Antibody variants against a Bacillales LSM domain-containing protein

A loop asparagine stands out on this target, an LSM domain-containing protein from Bacillales: all three heavy-chain CDRs of the starting antibody Fv hydrogen-bond to it. None of these binders has been made or assayed, so structures and outcomes alike are computed.

Target: MAELLSSYIGRQIEVYLPNQFLEGTLLSVGDNSFLLAVRNGSYVDPAETLTIFYENVEAVRVLSLATA

Starting Fv: VH: EVQLVESGGGLVQPGGSLRLSCAASGFTFSDYRMNWVRQAPGKGLEWVGQIQSKANGYTTHYAESVKGRFTISRDDSKNSLYLQMNSLKTEDTAVYYCARAGYSNKGLDYWGQGTTVTVSS VL: DIVMTQTPLSLSVTPGQPASISCKSSQSEEVFNFKNSLNWVLQKPGQSPQRLIYEASKRFSGVPDRFSGSGSGTDFTLKISRVEAEDVGVYYCMQSLRPPTFGQGTKLEIK

The two are predicted to dock like this:
């Protein structure tokens, strides 16, 4: 999955987890995980960066709009 | 055993309102996303909307055909899911099913028996 | 929205013979692991839908092994190796990305 996702850095993606849905910007891709900037942060910052481990990912959809 | 039982269906005129209920048992209701799915007479299944679990903030999402007219809510203390339907149209005539979203890619893993809504002059 | 297209829409089968139902996704955007979101449900006459297959190929508990699912990418198939009278009903493929969508259904009958 890491190789395939690396070409989509900077894109808006949907991430499907066992009982959770996330939408945000793909920031970086690592060997075991990737970083996602979610728009709906619960902290002072308007965006939140999450580490998403591939083992927990059920599906990823890359959205057609290019965003940063 | 997981059970879902819908109620509140009936006959209503166009422009009217109706509230459906779904009683859940046999699982920890607050942990699961819950869905409404409908089936018009002689037609296939159509997803209506979903409400997230407590842990995910009870957010809701709706099919475009019902957005702005239907409202999904839940009361975890009563193990109950609700569908408030306003501004009803004849095309809303259907059997309405309550369905649980399963963990781990299991889609809609348990369904109720359905309750019938008829929107007719 | 992802459109799920089933073929055929109606199928009449002699008992003991195989049956095959196709489900194709309209997904034009890149979706990784889409098969993980692909499910099959059965609605028997007069009943509510019941779960059959998840992750394109995995049977739910209690589902007979004559049912098998396969496929990848956008093309998926449900097969029944030997159709029995209790298998009559309407089969739907469903995808569980947002928003969830169903195929049109395939009515299976015994001839």
């Amino acid at each position: 999955m890491a190789e395939l996702l690396s070409s989509y850095i900077g894109r808006q993606i949907e991430v499907y987890l066992p009982n959770q849905f996330l939408e945000g910007t793909l920031l970086s891709v690592g060997d075991n995980s990737f970083l996602l900037a979610v728009r709906n942060g619960s902290y002072v910052d308007p965006a939140e960066t999450l580490t998403i481990f591939y083992e927990n990912v059920e599906a990823v959809r890359v959205l057609s709009l290019a965003t940063a | 055993e997981v059970q879902l039982v819908e109620s509140g269906g009936g006959l209503v005129q166009p422009g009217g309102s109706l509230r459906l209920s779904c009683a859940a048992s046999g699982f920890t209701f607050s942990d699961y996303r819950m869905n409404w799915v409908r089936q018009a007479p002689g037609k296939g299944l159509e997803w209506v909307g979903q409400i997230q679990s407590k842990a995910n903030g009870y957010t809701t999402h709706y099919a475009e055909s019902v957005k702005g007219r239907f409202t999904i809510s839940r009361d975890d203390s009563k193990n109950s899911l609700y569908l408030q339907m306003n501004s009803l149209k004849t095309e809303d005539t259907a059997v309405y099913y309550c369905a649980r979203a399963g963990y781990s890619n299991k889609g809609l893993d348990y369904w109720g028996q359905g309750t019938t809504v008829t929107v007719s002059s | 929205d992802i459109v799920m297209t089933q073929t055929p829409l109606s199928l009449s089968v002699t008992p003991g013979q195989p049956a095959s139902i196709s489900c194709k996704s309209s997904q034009s955007e890149e979706v990784f692991n889409f098969k993980n979101s692909l499910n099959w449900v059965l609605q028997k006459p007069g009943q509510s839908p019941q779960r059959l297959i998840y992750e394109a190929s995995k049977r739910f508990s209690g589902v007979p092994d004559r049912f098998s699912g396969s496929g990848s990418g956008t093309d998926f198939t449900l097969k029944i190796s030997r159709v029995e009278a209790e298998d009559v009903g309407v089969y739907y493929c469903m995808q569980s990305l947002r928003p969830p969508t169903f195929g049109q259904g395939t009515k299976l009958e015994i001839k």

H: and L: mark the binder's heavy and light chains, each numbered sequentially; unprefixed residues belong to the target. While the heavy chain surrounds Asn19, CDR-L1 pairs with the Glu58–Val62 strand and reaches the helix bearing Leu4, Leu5 and Tyr8. CDR-L3 meets Tyr16, Phe21 and Arg61. Each variant is built on and compared with the baseline, the best design so far.

1. H:p.Arg33Trp/L:p.Glu30Pro — predicted call: worse. In the baseline, H:Arg33 hydrogen-bonds to Asn19, while L:Glu30 lies against Tyr8 and pairs backbones with Val62. The variant cannot be placed reliably on the target, and neither mutation can be blamed alone. Both are dropped.

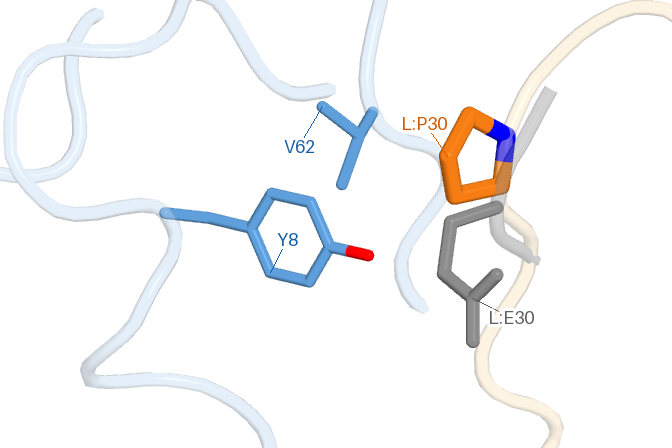
L:p.Glu30Pro beside Tyr8 and Val62, with the old side chain gray, the new one orange and target residues blue. In every panel, a dashed line is a polar contact in that particular model; the text counts only contacts that most of the models share.

2. Here's what H:p.Tyr103Asp/L:p.Arg98Lys does to this binder: it lowers predicted affinity. H:Tyr103 rests against Asn19 and hydrogen-bonds to it; L:Arg98 touches Phe21 and bonds through its backbone to Tyr16 and Arg61. Smaller side chains may cover these surfaces less well, but the variant's structure is too uncertain to tell. The baseline stands.

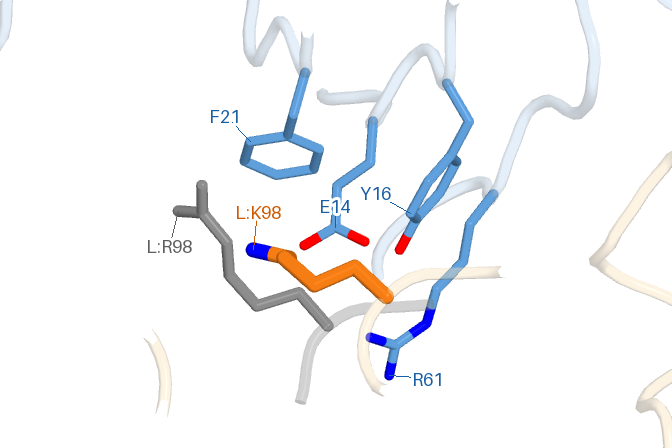
L:p.Arg98Lys with Glu14, Tyr16, Phe21 and Arg61.

3. By the model's reckoning, the H:p.Asn105Lys variant is about as good a binder as the baseline. This CDR-H3 position stays against Glu58 but loses its backbone hydrogen bond there. A positive charge beside the acid apparently brings no net benefit, and asparagine stays.

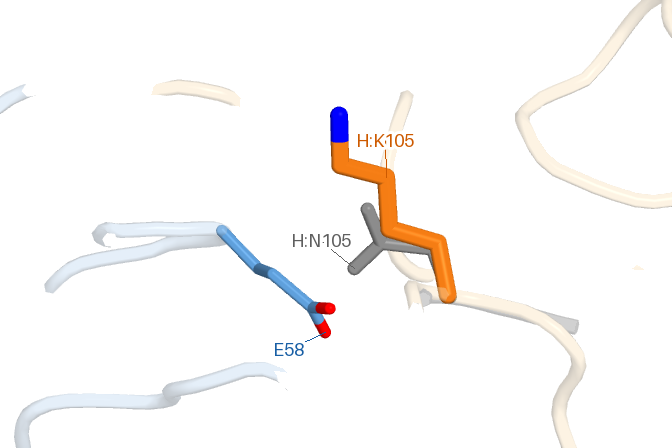
H:p.Asn105Lys next to Glu58.

4. H:p.Tyr103Lys/L:p.Asn36Pro is predicted to render the binder more potent at binding the target. H:Lys103 still leans on Asn19, without tyrosine's hydrogen bond, and L:Pro36 gives up a bond to the Glu58 backbone. Elsewhere, H:Arg33 settles against Asn19, H:Asn56 against Gln20, and L:Glu30 forms a salt bridge with Arg11, while L:Phe32 leaves Leu5 and Val60. The gain may come from this wider adjustment. Both mutations enter the baseline.

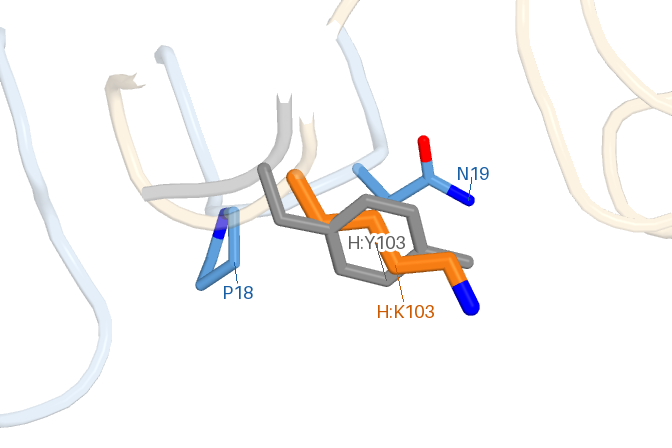
H:p.Tyr103Lys near Pro18 and Asn19.

5. The H:p.Asn56Asp/H:p.Asn105Pro pair reduces modelled affinity for the target. H:Asn56, in CDR-H2, hydrogen-bonds to Gln20 and the Asn19 backbone, and the H:Asn105 backbone bonds to Glu58. Aspartate lacks a side-chain donor and proline a backbone NH, either of which could matter, but no dependable complex emerges to show it. Neither is kept.

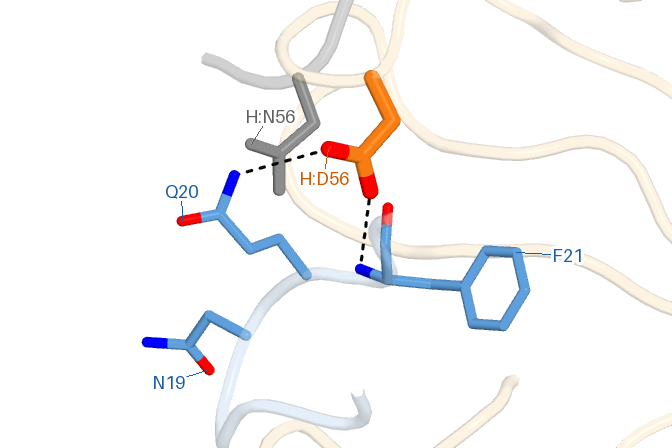
H:p.Asn56Asp with Asn19, Gln20 and Phe21.

6. With H:p.Asn56Tyr/L:p.Phe34Val, computed binding comes out weaker than for the baseline. H:Tyr56 still touches Gln20 but loses asparagine's hydrogen bonds. In CDR-L1, L:Val34 retains contact with Val57 and backbone pairing with Glu58, yet falls short of Met1 and Val60, which the phenyl ring reaches. The pair is set aside.

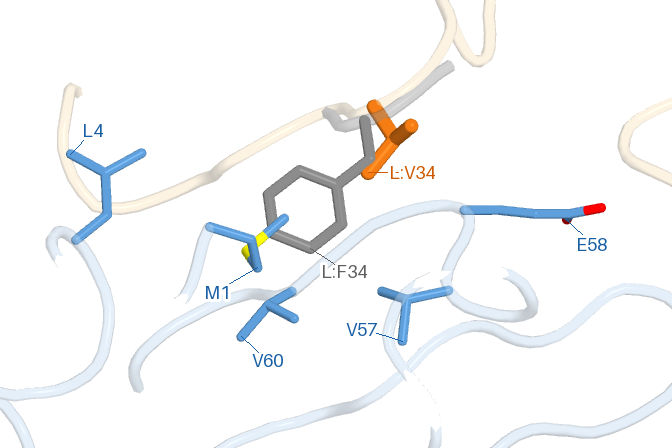
L:p.Phe34Val among Met1, Leu4, Val57, Glu58 and Val60.

7. L:p.Asn33Phe — predicted call: no real difference. Asparagine only grazes Glu58 and Ala59; phenylalanine rests on Ala59, and neighbouring L:Phe32 picks up Val62. The added nonpolar contact seems to be worth little, and the baseline is unchanged.

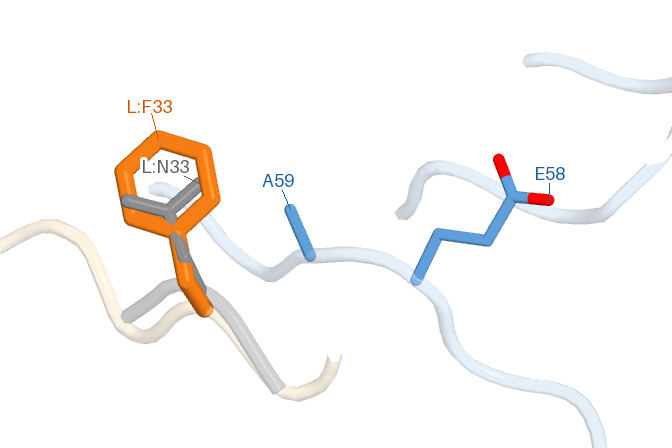
L:p.Asn33Phe beside Glu58 and Ala59.

8. Here's what H:p.Arg33Asp does: it leaves expected affinity about the same. This CDR-H1 position lets go of Asn19, and the hydrogen bonds from H:Asp31 to Asn19 and H:Asn56 to Gln20 disappear. L:Phe32 gains Leu5 and L:Phe34 gains Tyr54, perhaps in compensation. Arginine looks dispensable, though aspartate is not adopted.

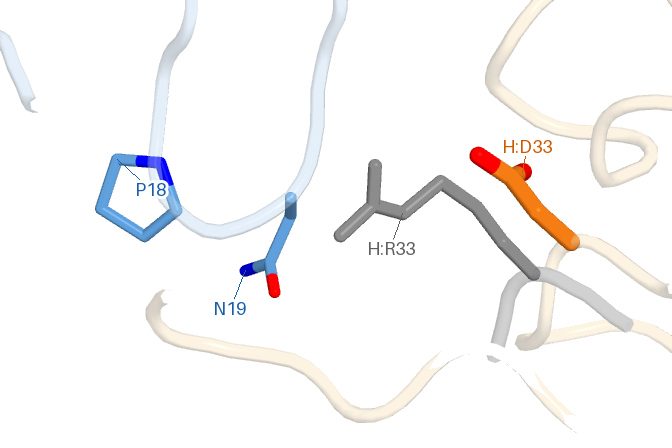
H:p.Arg33Asp near Pro18 and Asn19.

9. By the model's reckoning, H:p.Asn56Tyr alone binds about as well as the baseline. Tyrosine keeps the packing against Gln20 and forfeits the hydrogen bonds to it and Asn19. That this is tolerated points to the shortened L:34 side chain as the likely liability in variant 6. H:Asn56 remains.

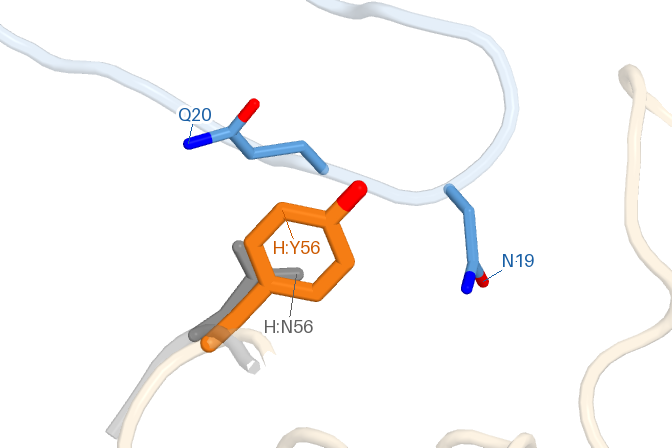
H:p.Asn56Tyr with Asn19 and Gln20.

10. L:p.Leu97Trp renders the binder far less potent in predicted binding. Leucine sits against Tyr16, whereas the tryptophan variant finds no convincing position on the target. The indole may be too bulky for this part of CDR-L3, and leucine is retained.

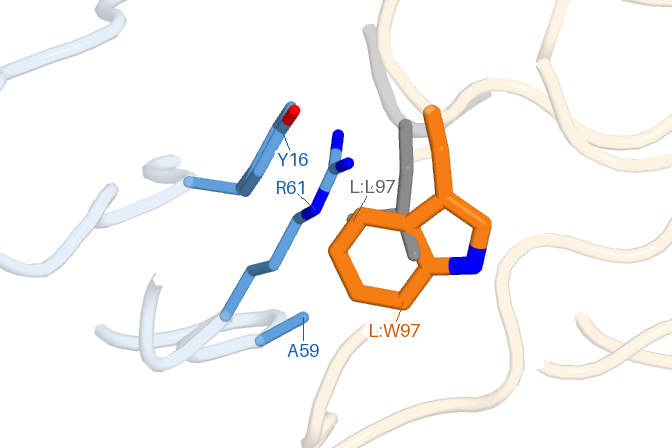
L:p.Leu97Trp with Tyr16, Ala59 and Arg61.

11. The H:p.Arg33Trp/L:p.Phe32Ile pair enhances computed affinity. H:Trp33 replaces arginine's hydrogen bond with packing across both Asn19 and Gln20, as H:Asp31 loses its bond to Asn19 and H:Asn56 leaves Gln20. L:Ile32 keeps Leu4, Tyr8 and the backbone pairing with Val60, and adds Met1 and Leu5. A broad ring plausibly suits the flat amides, and a branched chain the nonpolar helix, but their contributions cannot be separated. Both are carried forward.

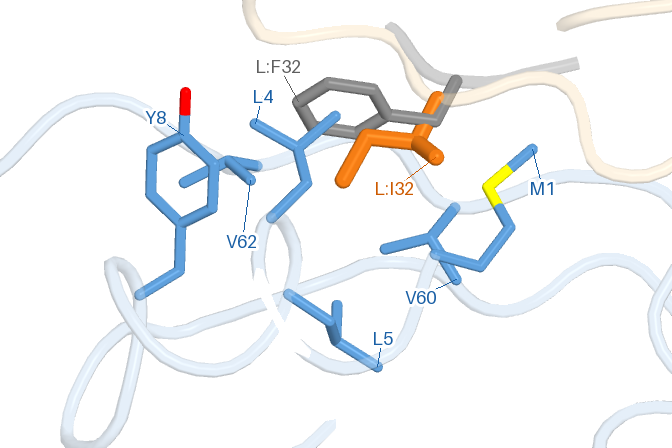
L:p.Phe32Ile among Met1, Leu4, Leu5, Tyr8, Val60 and Val62.

12. With L:p.Glu30Pro, predicted binding comes out far weaker than for the baseline. Here glutamate touches Tyr8, pairs backbones with Val62 and forms a salt bridge with Arg11. Proline removes the charge and stiffens the loop, which this baseline may tolerate poorly; without a trustworthy structure, the cause stays open. The mutation is dropped.

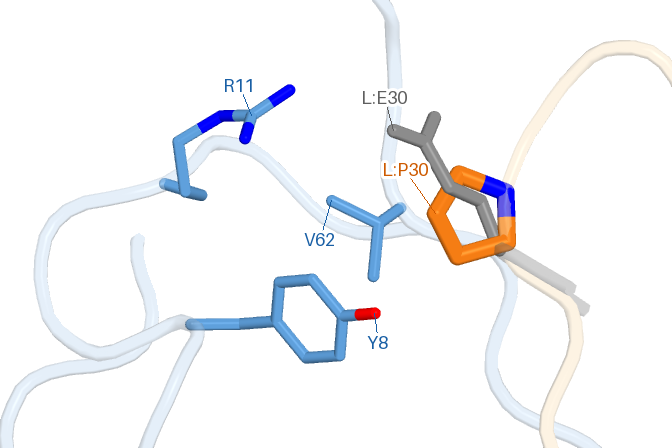
L:p.Glu30Pro with Tyr8, Arg11 and Val62.

13. H:p.Asp31Ser/L:p.Arg98Trp — predicted call: far worse. H:Asp31 only brushes Asn19, whereas L:Arg98 lies against Tyr16 and Phe21 and makes backbone bonds to Tyr16 and Arg61. That makes the arginine the likelier loss, though it is not isolated and the new contacts are unresolved. The baseline holds.

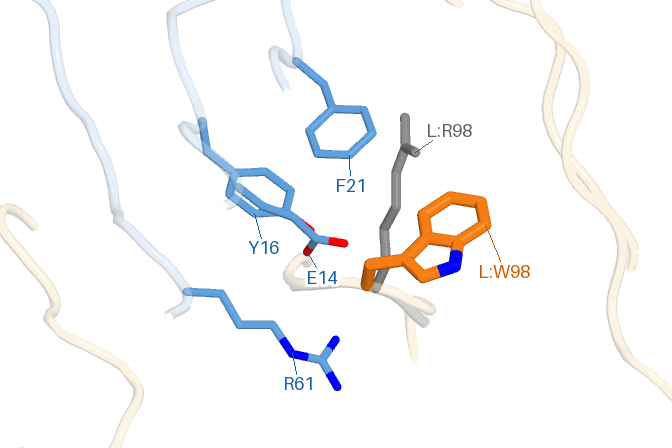
L:p.Arg98Trp with Glu14, Tyr16, Phe21 and Arg61.

14. Here's what H:p.Ser104Asp/L:p.Arg98Ser does: it sharply lowers modelled affinity. H:Ser104 skims Pro18 and Glu58, so aspartate could meet charge repulsion, and L:Ser98 is probably too short to span Tyr16 and Phe21 as arginine does. No reliable binding geometry is available to check either idea, and neither mutation is kept.

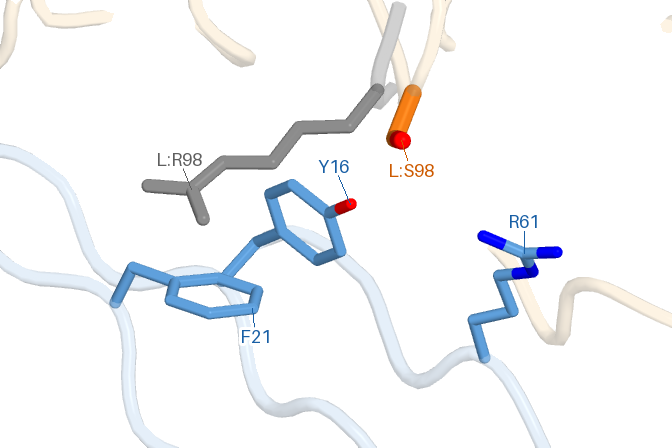
L:p.Arg98Ser beside Tyr16, Phe21 and Arg61.

15. By the model's reckoning, the L:p.Pro36Asn/L:p.Ser37Met variant is a stronger binder than the baseline. Neither old residue has a lasting target contact. The restored L:Asn36 hydrogen-bonds to the Glu58 backbone, and the longer, nonpolar L:Met37 reaches Tyr16 and Ala59. These gains seem to outweigh L:Phe34 slipping off Met1 and Tyr54, while L:Ile32 exchanges Tyr8 for Val60. Both mutations join the baseline.

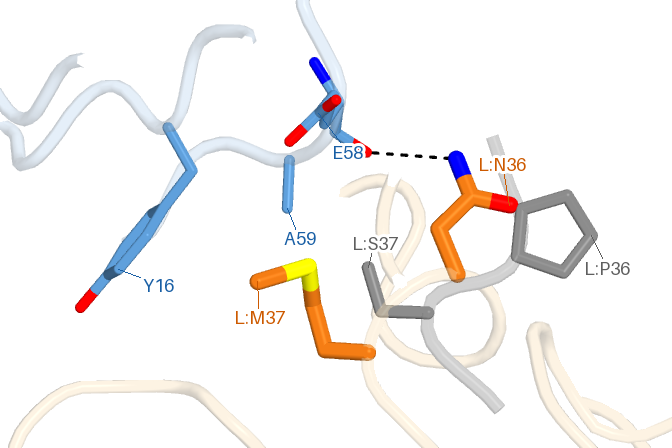
L:p.Pro36Asn/L:p.Ser37Met with Tyr16, Glu58 and Ala59.

16. L:p.Glu30Pro on this baseline is expected to render the binder more potent at binding the target. Proline preserves the contacts with Tyr8 and Val62, backbone pairing included, and L:Glu29 gains packing against Arg61. Unlike in variant 12, the glutamate has no Arg11 salt bridge to lose, but that also holds for variant 1. Perhaps only the remodelled CDR-L1 has a shape that benefits from stiffening. Proline is adopted.

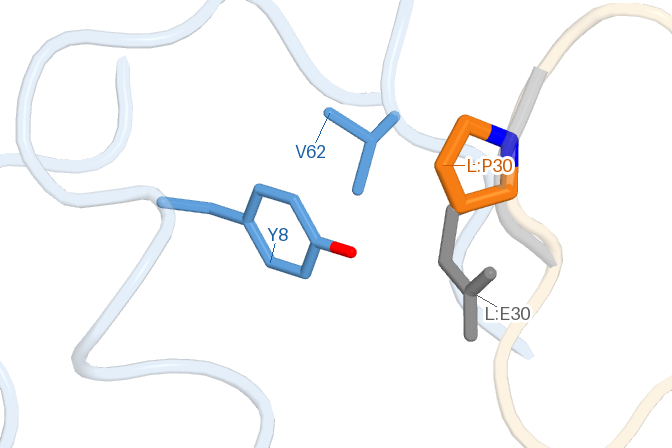
L:p.Glu30Pro next to Tyr8 and Val62.

17. The L:p.Pro30Asn/L:p.Asn36Gln pair reduces predicted affinity. L:Asn30 adds a hydrogen bond to the Val62 backbone but leaves Tyr8, and L:Gln36, a methylene longer, loses the bond to Glu58. L:Glu29 also parts from Arg61 and Leu63. New contacts from L:Asn33 to Glu58 and Ala59 apparently fail to compensate, and the baseline stays.

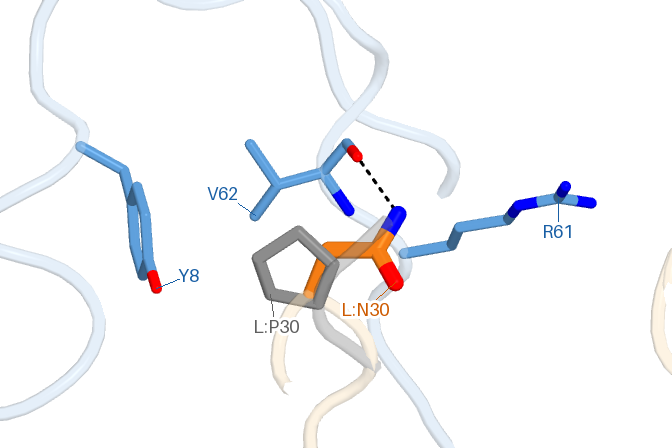
L:p.Pro30Asn with Tyr8, Arg61 and Val62.

18. With H:p.Asn56Asp/L:p.Ile32Thr, computed binding comes out much weaker than for the baseline. H:Asn56 bonds to the Asn19 backbone, and L:Ile32 nestles among Met1, Leu4, Leu5 and Val60. A hydroxyl in that greasy patch could be costly, as could a charge by the Asn19 loop, but the variant's placement is uncertain. Both are discarded.

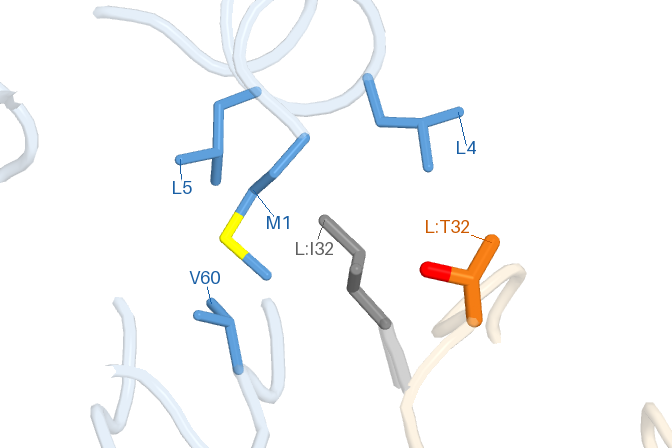
L:p.Ile32Thr, laid onto the earlier design's pose, with Met1, Leu4, Leu5 and Val60.

The best design overall is variant 16, predicted to bind far better than the start, with a confidently modelled interface. Its net mutations are H:p.Arg33Trp/H:p.Tyr103Lys/L:p.Glu30Pro/L:p.Phe32Ile/L:p.Ser37Met.

Final Fv: VH: EVQLVESGGGLVQPGGSLRLSCAASGFTFSDYWMNWVRQAPGKGLEWVGQIQSKANGYTTHYAESVKGRFTISRDDSKNSLYLQMNSLKTEDTAVYYCARAGKSNKGLDYWGQGTTVTVSS VL: DIVMTQTPLSLSVTPGQPASISCKSSQSEPVINFKNMLNWVLQKPGQSPQRLIYEASKRFSGVPDRFSGSGSGTDFTLKISRVEAEDVGVYYCMQSLRPPTFGQGTKLEIK

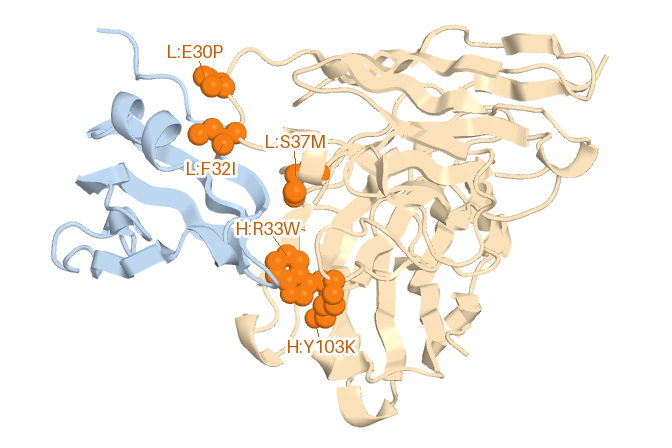
The whole final complex, with the target pale blue, the binder pale orange and side chains that differ from the start as orange spheres.

The predictions favor a binder whose CDR-L1 pairs backbones with Val60 and Val62 and covers the nearby nonpolar surface. That means a branched hydrophobe at L:32 against the helix, probably a large ring at L:34, and methionine at L:37 over Tyr16 and Ala59, together with asparagine at L:36 for the Glu58 backbone. L:Glu29 adds a salt bridge to Arg61 and hydrogen bonds to Ser64. Proline at L:30 is favored only in the background carrying L:Asn36 with L:Met37.

In CDR-L3, the preference is for leucine at L:97 and arginine at L:98, lying against the Tyr16 and Phe21 surface. Around Asn19, the best model uses tryptophan at H:33, lysine at H:103 and asparagine at H:56, with H:Asn105 against Glu58, though H:33, H:56 and H:105 each tolerate a very different residue.

The clearest thing to avoid is tryptophan's bulk at L:97. Replacing L:Arg98, making L:32 polar, shrinking L:34 or placing aspartate at H:56 also accompanies weaker predicted binding, although each is seen only alongside another mutation.